# Substitutions in a minibinder against a DUF5666 domain-containing protein

The target is a DUF5666 domain-containing protein from unclassified Elusimicrobiota.

Target sequence: MKSLAGAFFAAVNLLYAAFFGGPIDGTAWDVKVKKEGLFHWTSRQETLIFHGGRVAIAGEVARGYSPALYEAKDEEGGTAFSLVLSGDGRDPVEWSGRVEGTRIRGMMVVRARDGKTLRYKFSGARKSG

Starting binder sequence: DDDEELARIAERVAREHGLEALELIEDADDDEEIRAAAALLGLPVSQVRRLREYLRRVRRERR

Co-folded model of the target and the binder:
């Protein structure tokens, strides 16, 4: 931080994250996402980026979903989080899971317009620099 | 010249979004992550690409 104004803005961002994002704000995670069910032949890589009380999931942004506000709750052993992605003309996608140390895991659920529910598991680790 | 502009942008990003925003930009591994960072920070994608290149170059020169 080179200036007093810079230090002030950094403090404001930290307060914002503490108010809205909790301890996982400012972190990024690399995960593999696999469909639940009998056919588990494919997986995809995703990166979850928590910043400013929002999360962007890199592949989902590329598919037209905007960063979303997330909720976080301290639990025994870690932090649970949840969010719903929205995009123009797209079905909502629910992400929920938990962070424990350097590991992250959870579920992604797509509720298709035809009434079907598609469920995916994800797991991974804190993104290294 | 170009580095001076990028340094000013980096200072603005740090001031407005916090120092971890620069880490998110620097650590983006591919175009999808660059685009995700840009969406989170409200910055043009091209600016994030330029800034990422600059930050990575500066890091290499100091390590």
């Amino acid at each position: 931080m080179k200036s007093l104004a810079g230090a002030f803005f950094a403090a404001v961002n930290l307060l914002y994250a503490a108010f809205f994002g909790g301890p996982i704000d400012g972190t990024a995670w690399d995960v593999k996402v696999k469909k639940e069910g009998l056919f588990h032949w494919t997986s995809r890589q995703e990166t979850l980026i928590f910043h400013g009380g929002r999360v962007a999931i890199a592949g989902e942004v590329a598919r037209g979903y905007s960063p979303a506000l997330y909720e976080a709750k301290d639990e025994e052993g870690g932090t649970a989080f949840s969010l719903v992605l929205s995009g123009d003309g797209r079905d909502p996608v629910e992400w929920s899971g938990r962070v424990e140390g350097t590991r992250i895991r959870g579920m992604m659920v797509v509720r298709a317009r035809d009434g079907k529910t598609l469920r995916y598991k994800f797991s991974g680790a804190r993104k290294s620099g | 010249d170009d580095d001076e502009e990028l340094a000013r942008i980096a200072e603005r990003v740090a001031r407005e979004h916090g120092l971890e925003a620069l880490e998110l930009i620097e650590d983006a591994d591919d175009d999808e992550e660059i685009r995700a960072a840009a969406a989170l920070l409200g910055l043009p994608v091209s600016q994030v690409r330029r800034l990422r290149e600059y930050l990575r170059r500066v890091r290499r020169e100091r390590r």

All structures and binding changes described here are computational predictions, not experimental observations.

## Round 1: G18Y+L40Y

The binder's loop residue Gly18 makes no steady contact, while Leu40 in helix 3 nestles among target Ile49, His51, Arg54, Ala56 and Pro67. Under G18Y+L40Y, the interface is predicted to become far weaker, and the starting design remains the incumbent. No reliable pose emerges. Tyrosine may be too bulky for the leucine's site, although losing a flexible glycine could also matter.

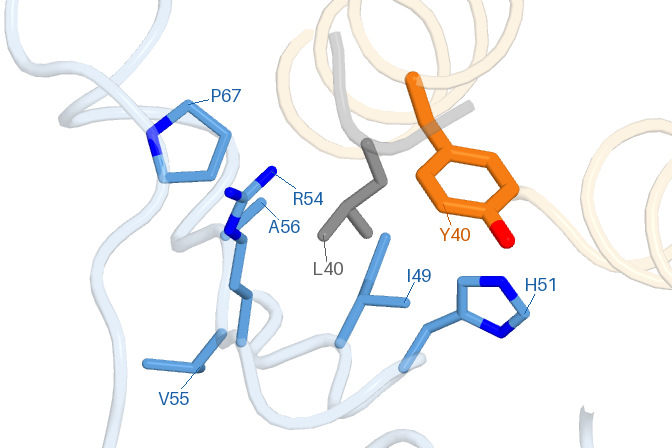
L40Y overlaid on the earlier pose, with the old side chain gray, the new one orange and target residues, including Ile49, His51 and Pro67, blue. Dashes in these pictures mark polar contacts in a single prediction; the discussion ignores those that don't recur across predictions.

## Round 2: E32D

Glu32 in binder helix 3 rests against target Ala58 and Ala62. Swapped into the incumbent, E32D scarcely alters predicted binding and is not kept. The shorter aspartate retains the charge and reaches only Ala58, suggesting that the Ala62 contact is dispensable.

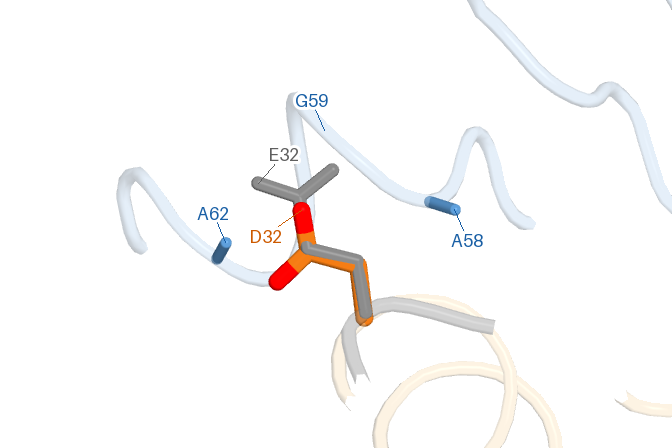
E32D beside target Ala58, Gly59 and Ala62.

## Round 3: E33Q+E61A

Binder Glu33 in helix 3 packs against and hydrogen-bonds to target Thr47 and forms a salt bridge with Lys127, but lies near the target's negative Asp30. Glu61 in helix 4 has no steady contact. E33Q+E61A appears to improve modelled binding greatly and becomes the incumbent.

Gln33 keeps both Thr47 interactions, and binder Asp27 gains a backbone hydrogen bond to Lys127. Ala61 remains off the interface. A neutral amide plausibly removes repulsion that outweighed the lost salt bridge, though neither substitution is tested alone.

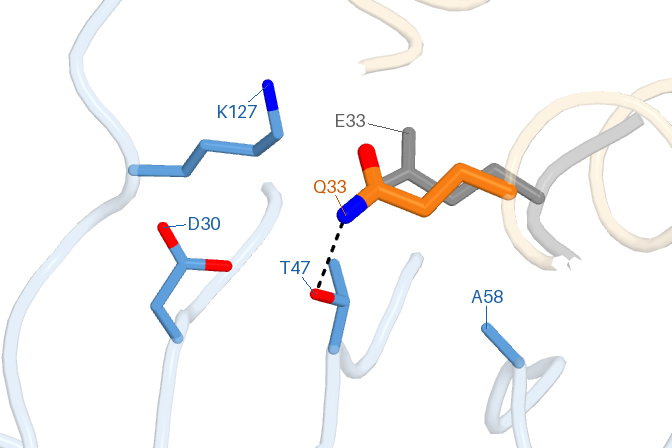
E33Q among target Asp30, Thr47, Ala58 and Lys127.

## Round 4: E20S+L43M

Glu20 in binder helix 2 touches and hydrogen-bonds to target His51, close to the like-charged target Asp25. The binder's loop residue Leu43 has no steady partner. With E20S+L43M, the binder is expected to bind about as avidly as the incumbent, which stays. Ser20 only grazes target Gly26 and His51, and Met43 adds no contact. Reduced repulsion may offset the lost hydrogen bond.

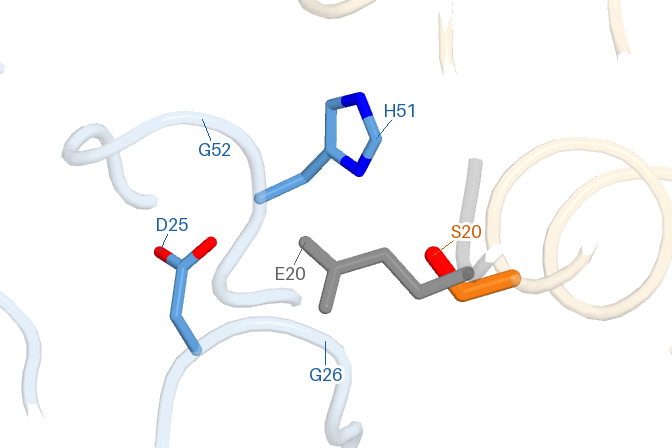
E20S near target Asp25, Gly26 and His51.

## Round 5: R15I+E32Y+L40V

Binder Arg15 in helix 1 lies off the interface, Glu32 meets target Ala58 and Ala62, and Leu40 supplements its packing with a backbone hydrogen bond to target Arg54. The predicted effect of R15I+E32Y+L40V is weaker binding, so the set is dropped.

Val40 loses that bond and target Ile49, Tyr32 touches only Ala62, and Ile15 makes no steady contact. Valine may be too short for this site, and a new hydrogen bond from binder Gln33 to target Lys127 apparently cannot compensate for the combined losses.

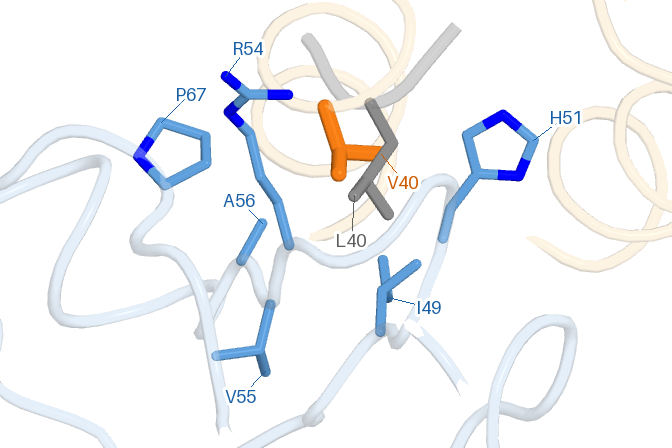
L40V among target Ile49, His51, Arg54, Ala56 and Pro67.

## Round 6: R15F+A28W+E32W

The binder's Arg15 has no steady partner, its loop residue Ala28 brushes target Lys127, and its Glu32 lies against target Ala58 and Ala62. Under R15F+A28W+E32W, the computed interface becomes far weaker, and the incumbent stands. No dependable pose is found. The large aromatic rings may crowd the interface or disturb the binder's fold.

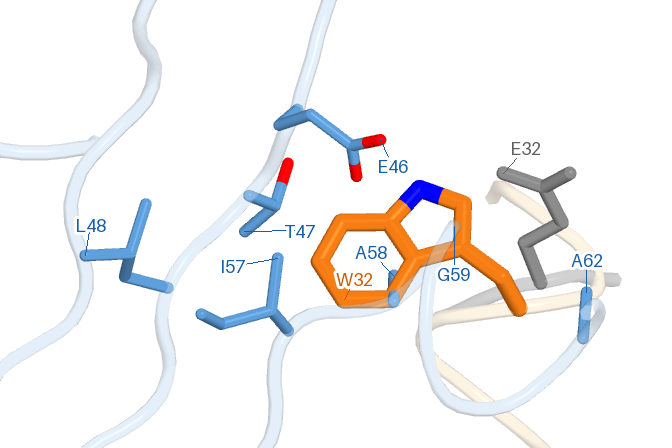
E32W overlaid on the earlier pose near target Thr47, Ala58 and Ala62.

## Round 7: E20S

Binder Glu20, hydrogen-bonded to target His51 and near target Asp25, now changes alone. Placed in the incumbent, E20S leaves predicted binding about level and is not retained. Serine again makes only glancing contact with target Gly26 and His51, consistent with giving up an attraction and a repulsion together.

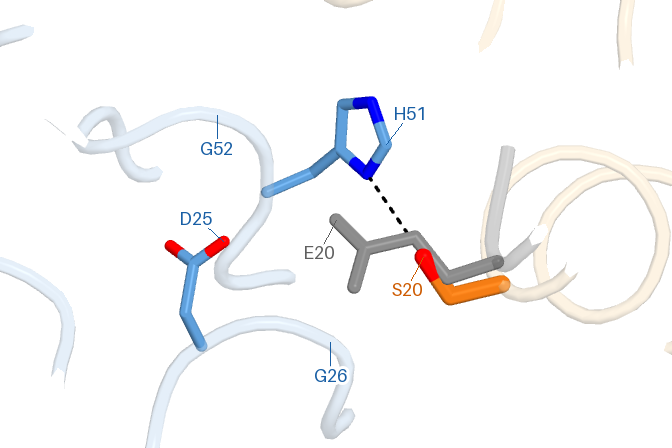
E20S beside target Asp25, Gly26 and His51.

## Round 8: E32D

Binder Glu32, now next to Gln33, still contacts target Ala58 and Ala62. E32D appears to have essentially no effect on modelled binding and is set aside. Aspartate again keeps only Ala58, so the extra reach of glutamate seems to contribute little.

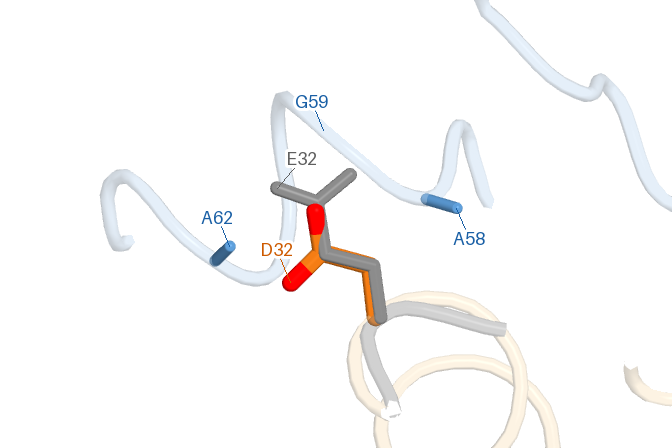
E32D near target Ala58, Gly59 and Ala62.

## Round 9: L24Y+D29W

Leu24 in binder helix 2 lies against target Ile49 and His51. The binder's loop residue Asp29 forms a salt bridge with target Lys127, near target Asp30. With L24Y+D29W, the binder is expected to bind far less avidly, and the pair is discarded. The pose is too uncertain to assign contacts. Tryptophan cannot form the salt bridge, and either ring might crowd the surface.

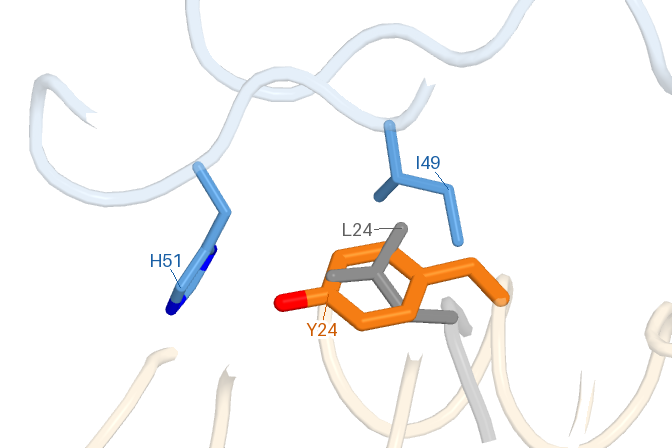
L24Y beside target Ile49 and His51.

## Round 10: E32D+A37I+A39I

In binder helix 3, Glu32 touches target Ala58 and Ala62, Ala37 has no steady contact, and Ala39 meets target Pro67. The predicted effect of E32D+A37I+A39I is stronger binding, and all three substitutions enter the incumbent.

Ile37 reaches target Ile49, Ile39 retains Pro67, and Asp32 keeps Ala58. Binder Gln33 gains a hydrogen bond to target Lys127 as binder Asp27 loses its own. Target His51 loses its hydrogen bond with Glu20 and its packing with Leu40. Since E32D alone changes little, the isoleucines probably supply the gain by covering more nonpolar surface, though their shares are unknown.

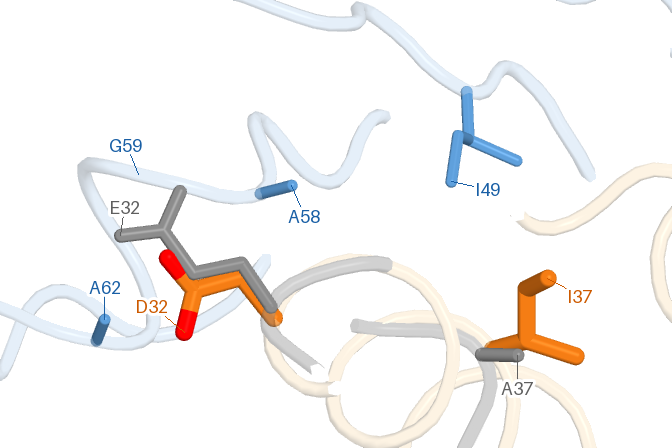
E32D and A37I with target Ile49, Ala58 and Ala62.

## Round 11: Q33E+I39G

Binder Gln33 hydrogen-bonds to target Thr47 and Lys127, while Ile39 covers target Pro67. Under Q33E+I39G, the interface is predicted to become far weaker, so neither is kept.

Glu33 restores the Lys127 salt bridge but again places a negative charge near target Asp30. Gly39 merely skims target Arg54 and Pro67. Binder Glu20 returns to target His51 and the vicinity of Asp25. Repulsion, lost packing and glycine's poor helix propensity could all contribute.

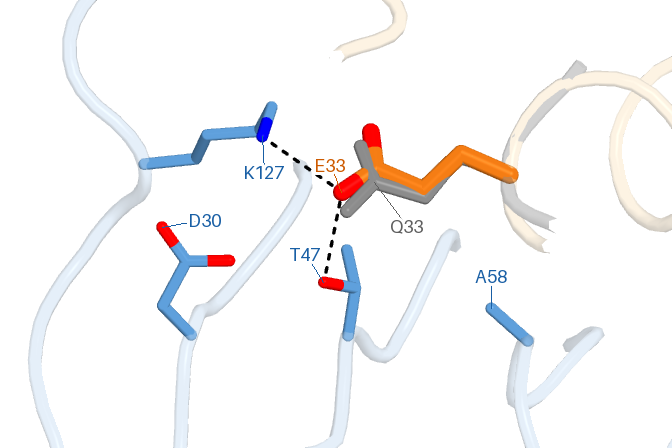
Q33E among target Asp30, Thr47 and Lys127.

## Round 12: L24V+D27A+L40K

In binder helix 2, Leu24 touches target Ile49 and Asp27 touches target Gly129, while Leu40 in helix 3 sits among target Ile49, Arg54, Ala56 and Pro67. Swapped into the incumbent, L24V+D27A+L40K severely impairs predicted binding and is rejected. No credible pose results. Burying lysine in a largely nonpolar site beside an arginine is probably costly, but the two truncations may share the blame.

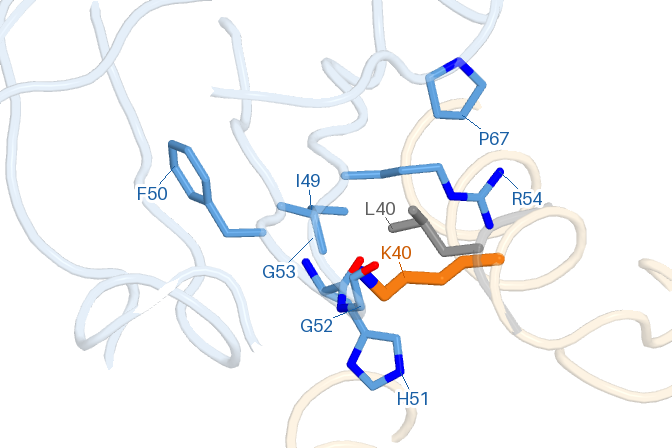
L40K overlaid on the earlier pose near target Ile49, His51, Arg54 and Pro67.

## Round 13: E20S

Binder Glu20 now touches only target Gly26. E20S appears to improve modelled binding and joins the incumbent. Ser20 keeps Gly26, while binder Asp27, Gln33 and Leu40 gain packing against target Lys127, Ala58 and His51, respectively. Unlike in rounds 4 and 7, there is no His51 hydrogen bond to sacrifice, and the smaller side chain may let the binder settle closer.

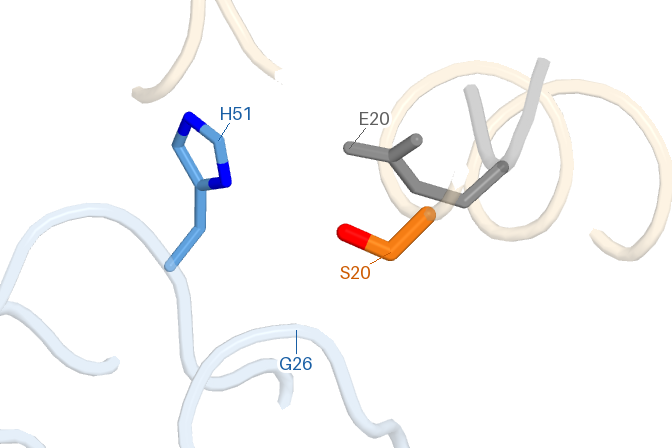
E20S with target Gly26 and His51.

## Round 14: D27S

Binder Asp27 leans against target Lys127. With D27S, the binder is expected to bind about as avidly as the incumbent, which is retained. Ser27 makes a backbone hydrogen bond to Lys127, while binder Gln33 loses target Ala58. The charge at position 27 therefore seems unnecessary.

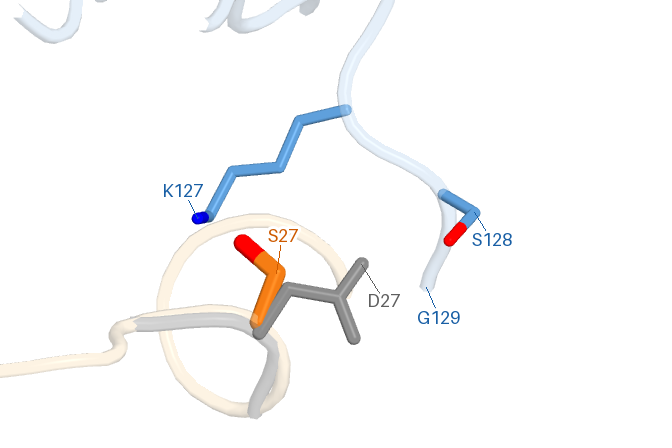
D27S beside target Lys127, Ser128 and Gly129.

## Round 15: S20T

Binder Ser20 sits against target Gly26. The computed effect of S20T is weaker binding, so serine stays. Thr20 still meets Gly26, and binder Asp27 trades packing against target Lys127 for a backbone hydrogen bond. These contacts do not clearly explain the loss, though threonine's branched side chain may suit the helix less well.

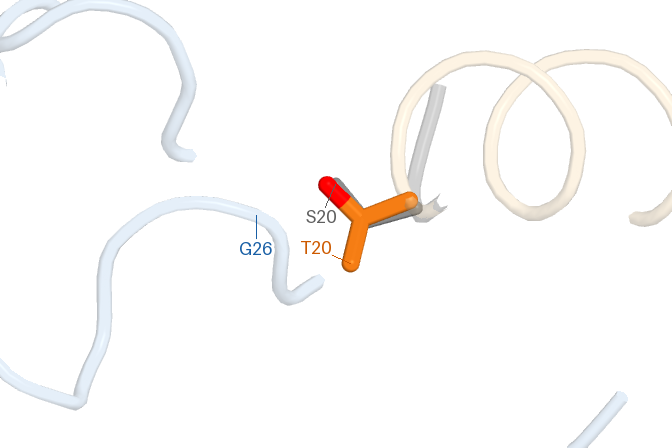
S20T beside target Gly26.

## Round 16: D29E+A36V

Binder Asp29 pairs with target Lys127, and Ala36 in helix 3 fits against target Ala58 and Val61. Under D29E+A36V, the modelled interface becomes far weaker, and the incumbent holds. No trustworthy pose is obtained. Both substitutions preserve chemistry but add size, suggesting a tight geometric requirement at one or both positions.

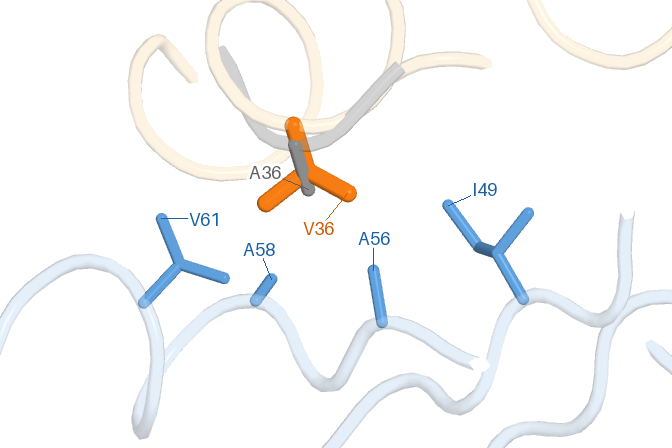
A36V near target Ile49, Ala56, Ala58 and Val61.

## Round 17: D32L

Binder Asp32 contacts target Ala58. Introduced into the incumbent, D32L makes little difference to predicted binding and is not adopted. Leu32 only brushes target Ala58 and Ala62, and binder Gln33 loses Ala58. This position may be too peripheral to reward a hydrophobic side chain.

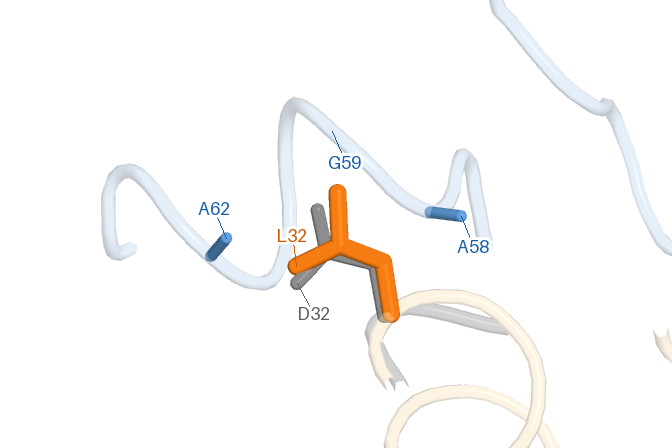
D32L beside target Ala58, Gly59 and Ala62.

## Round 18: Q33H+I37V

Binder Gln33 hydrogen-bonds to target Thr47 and Lys127 and touches Ala58, while binder Ile37 meets target Ile49. With Q33H+I37V, the binder is expected to bind less avidly, and the pair is dropped.

His33 touches Thr47 and Lys127 without either hydrogen bond, and Val37 hardly reaches Ile49. Binder Leu24 gains target His51, while binder Asp27 loses Lys127. Lost hydrogen bonds and thinner packing are both plausible causes.

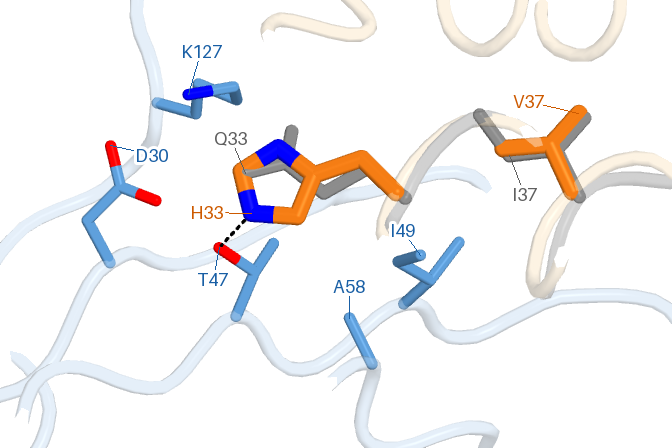
Q33H+I37V with target Asp30, Thr47, Ile49 and Lys127.

## E20S+E32D+E33Q+A37I+A39I+E61A

The best design is the incumbent from round 13, which has a confidently modelled interface and is predicted to bind far better than the start.

Final sequence: DDDEELARIAERVAREHGLSALELIEDADDDDQIRAIAILLGLPVSQVRRLREYLRRVRRARR

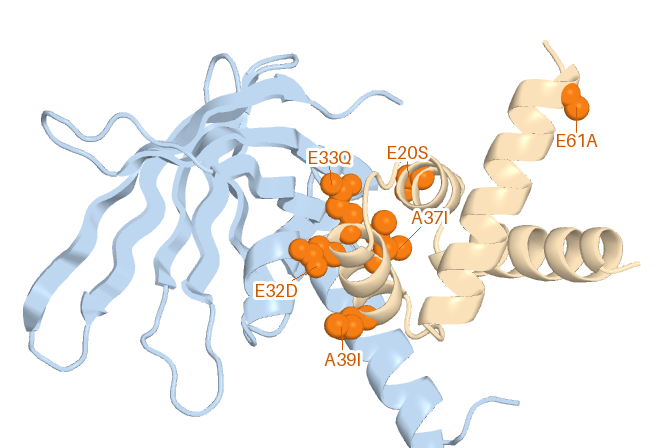
The final complex, with the target pale blue, the binder pale orange and substituted side chains as orange spheres.

## What the target wants from a binder

The predictions favor aliphatic packing around target Ile49 and Pro67. Binder Leu40 spans both, supported by Leu24 and Ile37 on Ile49 and Ile39 on Pro67. The binder's small Ala36 fits against target Ala58 and Val61, and its His17 and Leu41 engage target His51.

Among polar contacts, they favor neutral glutamine at binder position 33, which hydrogen-bonds to target Thr47 and Lys127 without repelling Asp30, alongside the retained salt bridge from binder Asp29. Serine is preferred at binder position 20, but only once helix 3 is repacked. Positions 27 and 32 tolerate some variation.

The changes to avoid are threonine at binder position 20 and, judging only from combined substitutions, replacing Leu24 or Leu40, enlarging residues 28, 29 or 36, shrinking 37 or 39, and placing glutamate or histidine at 33.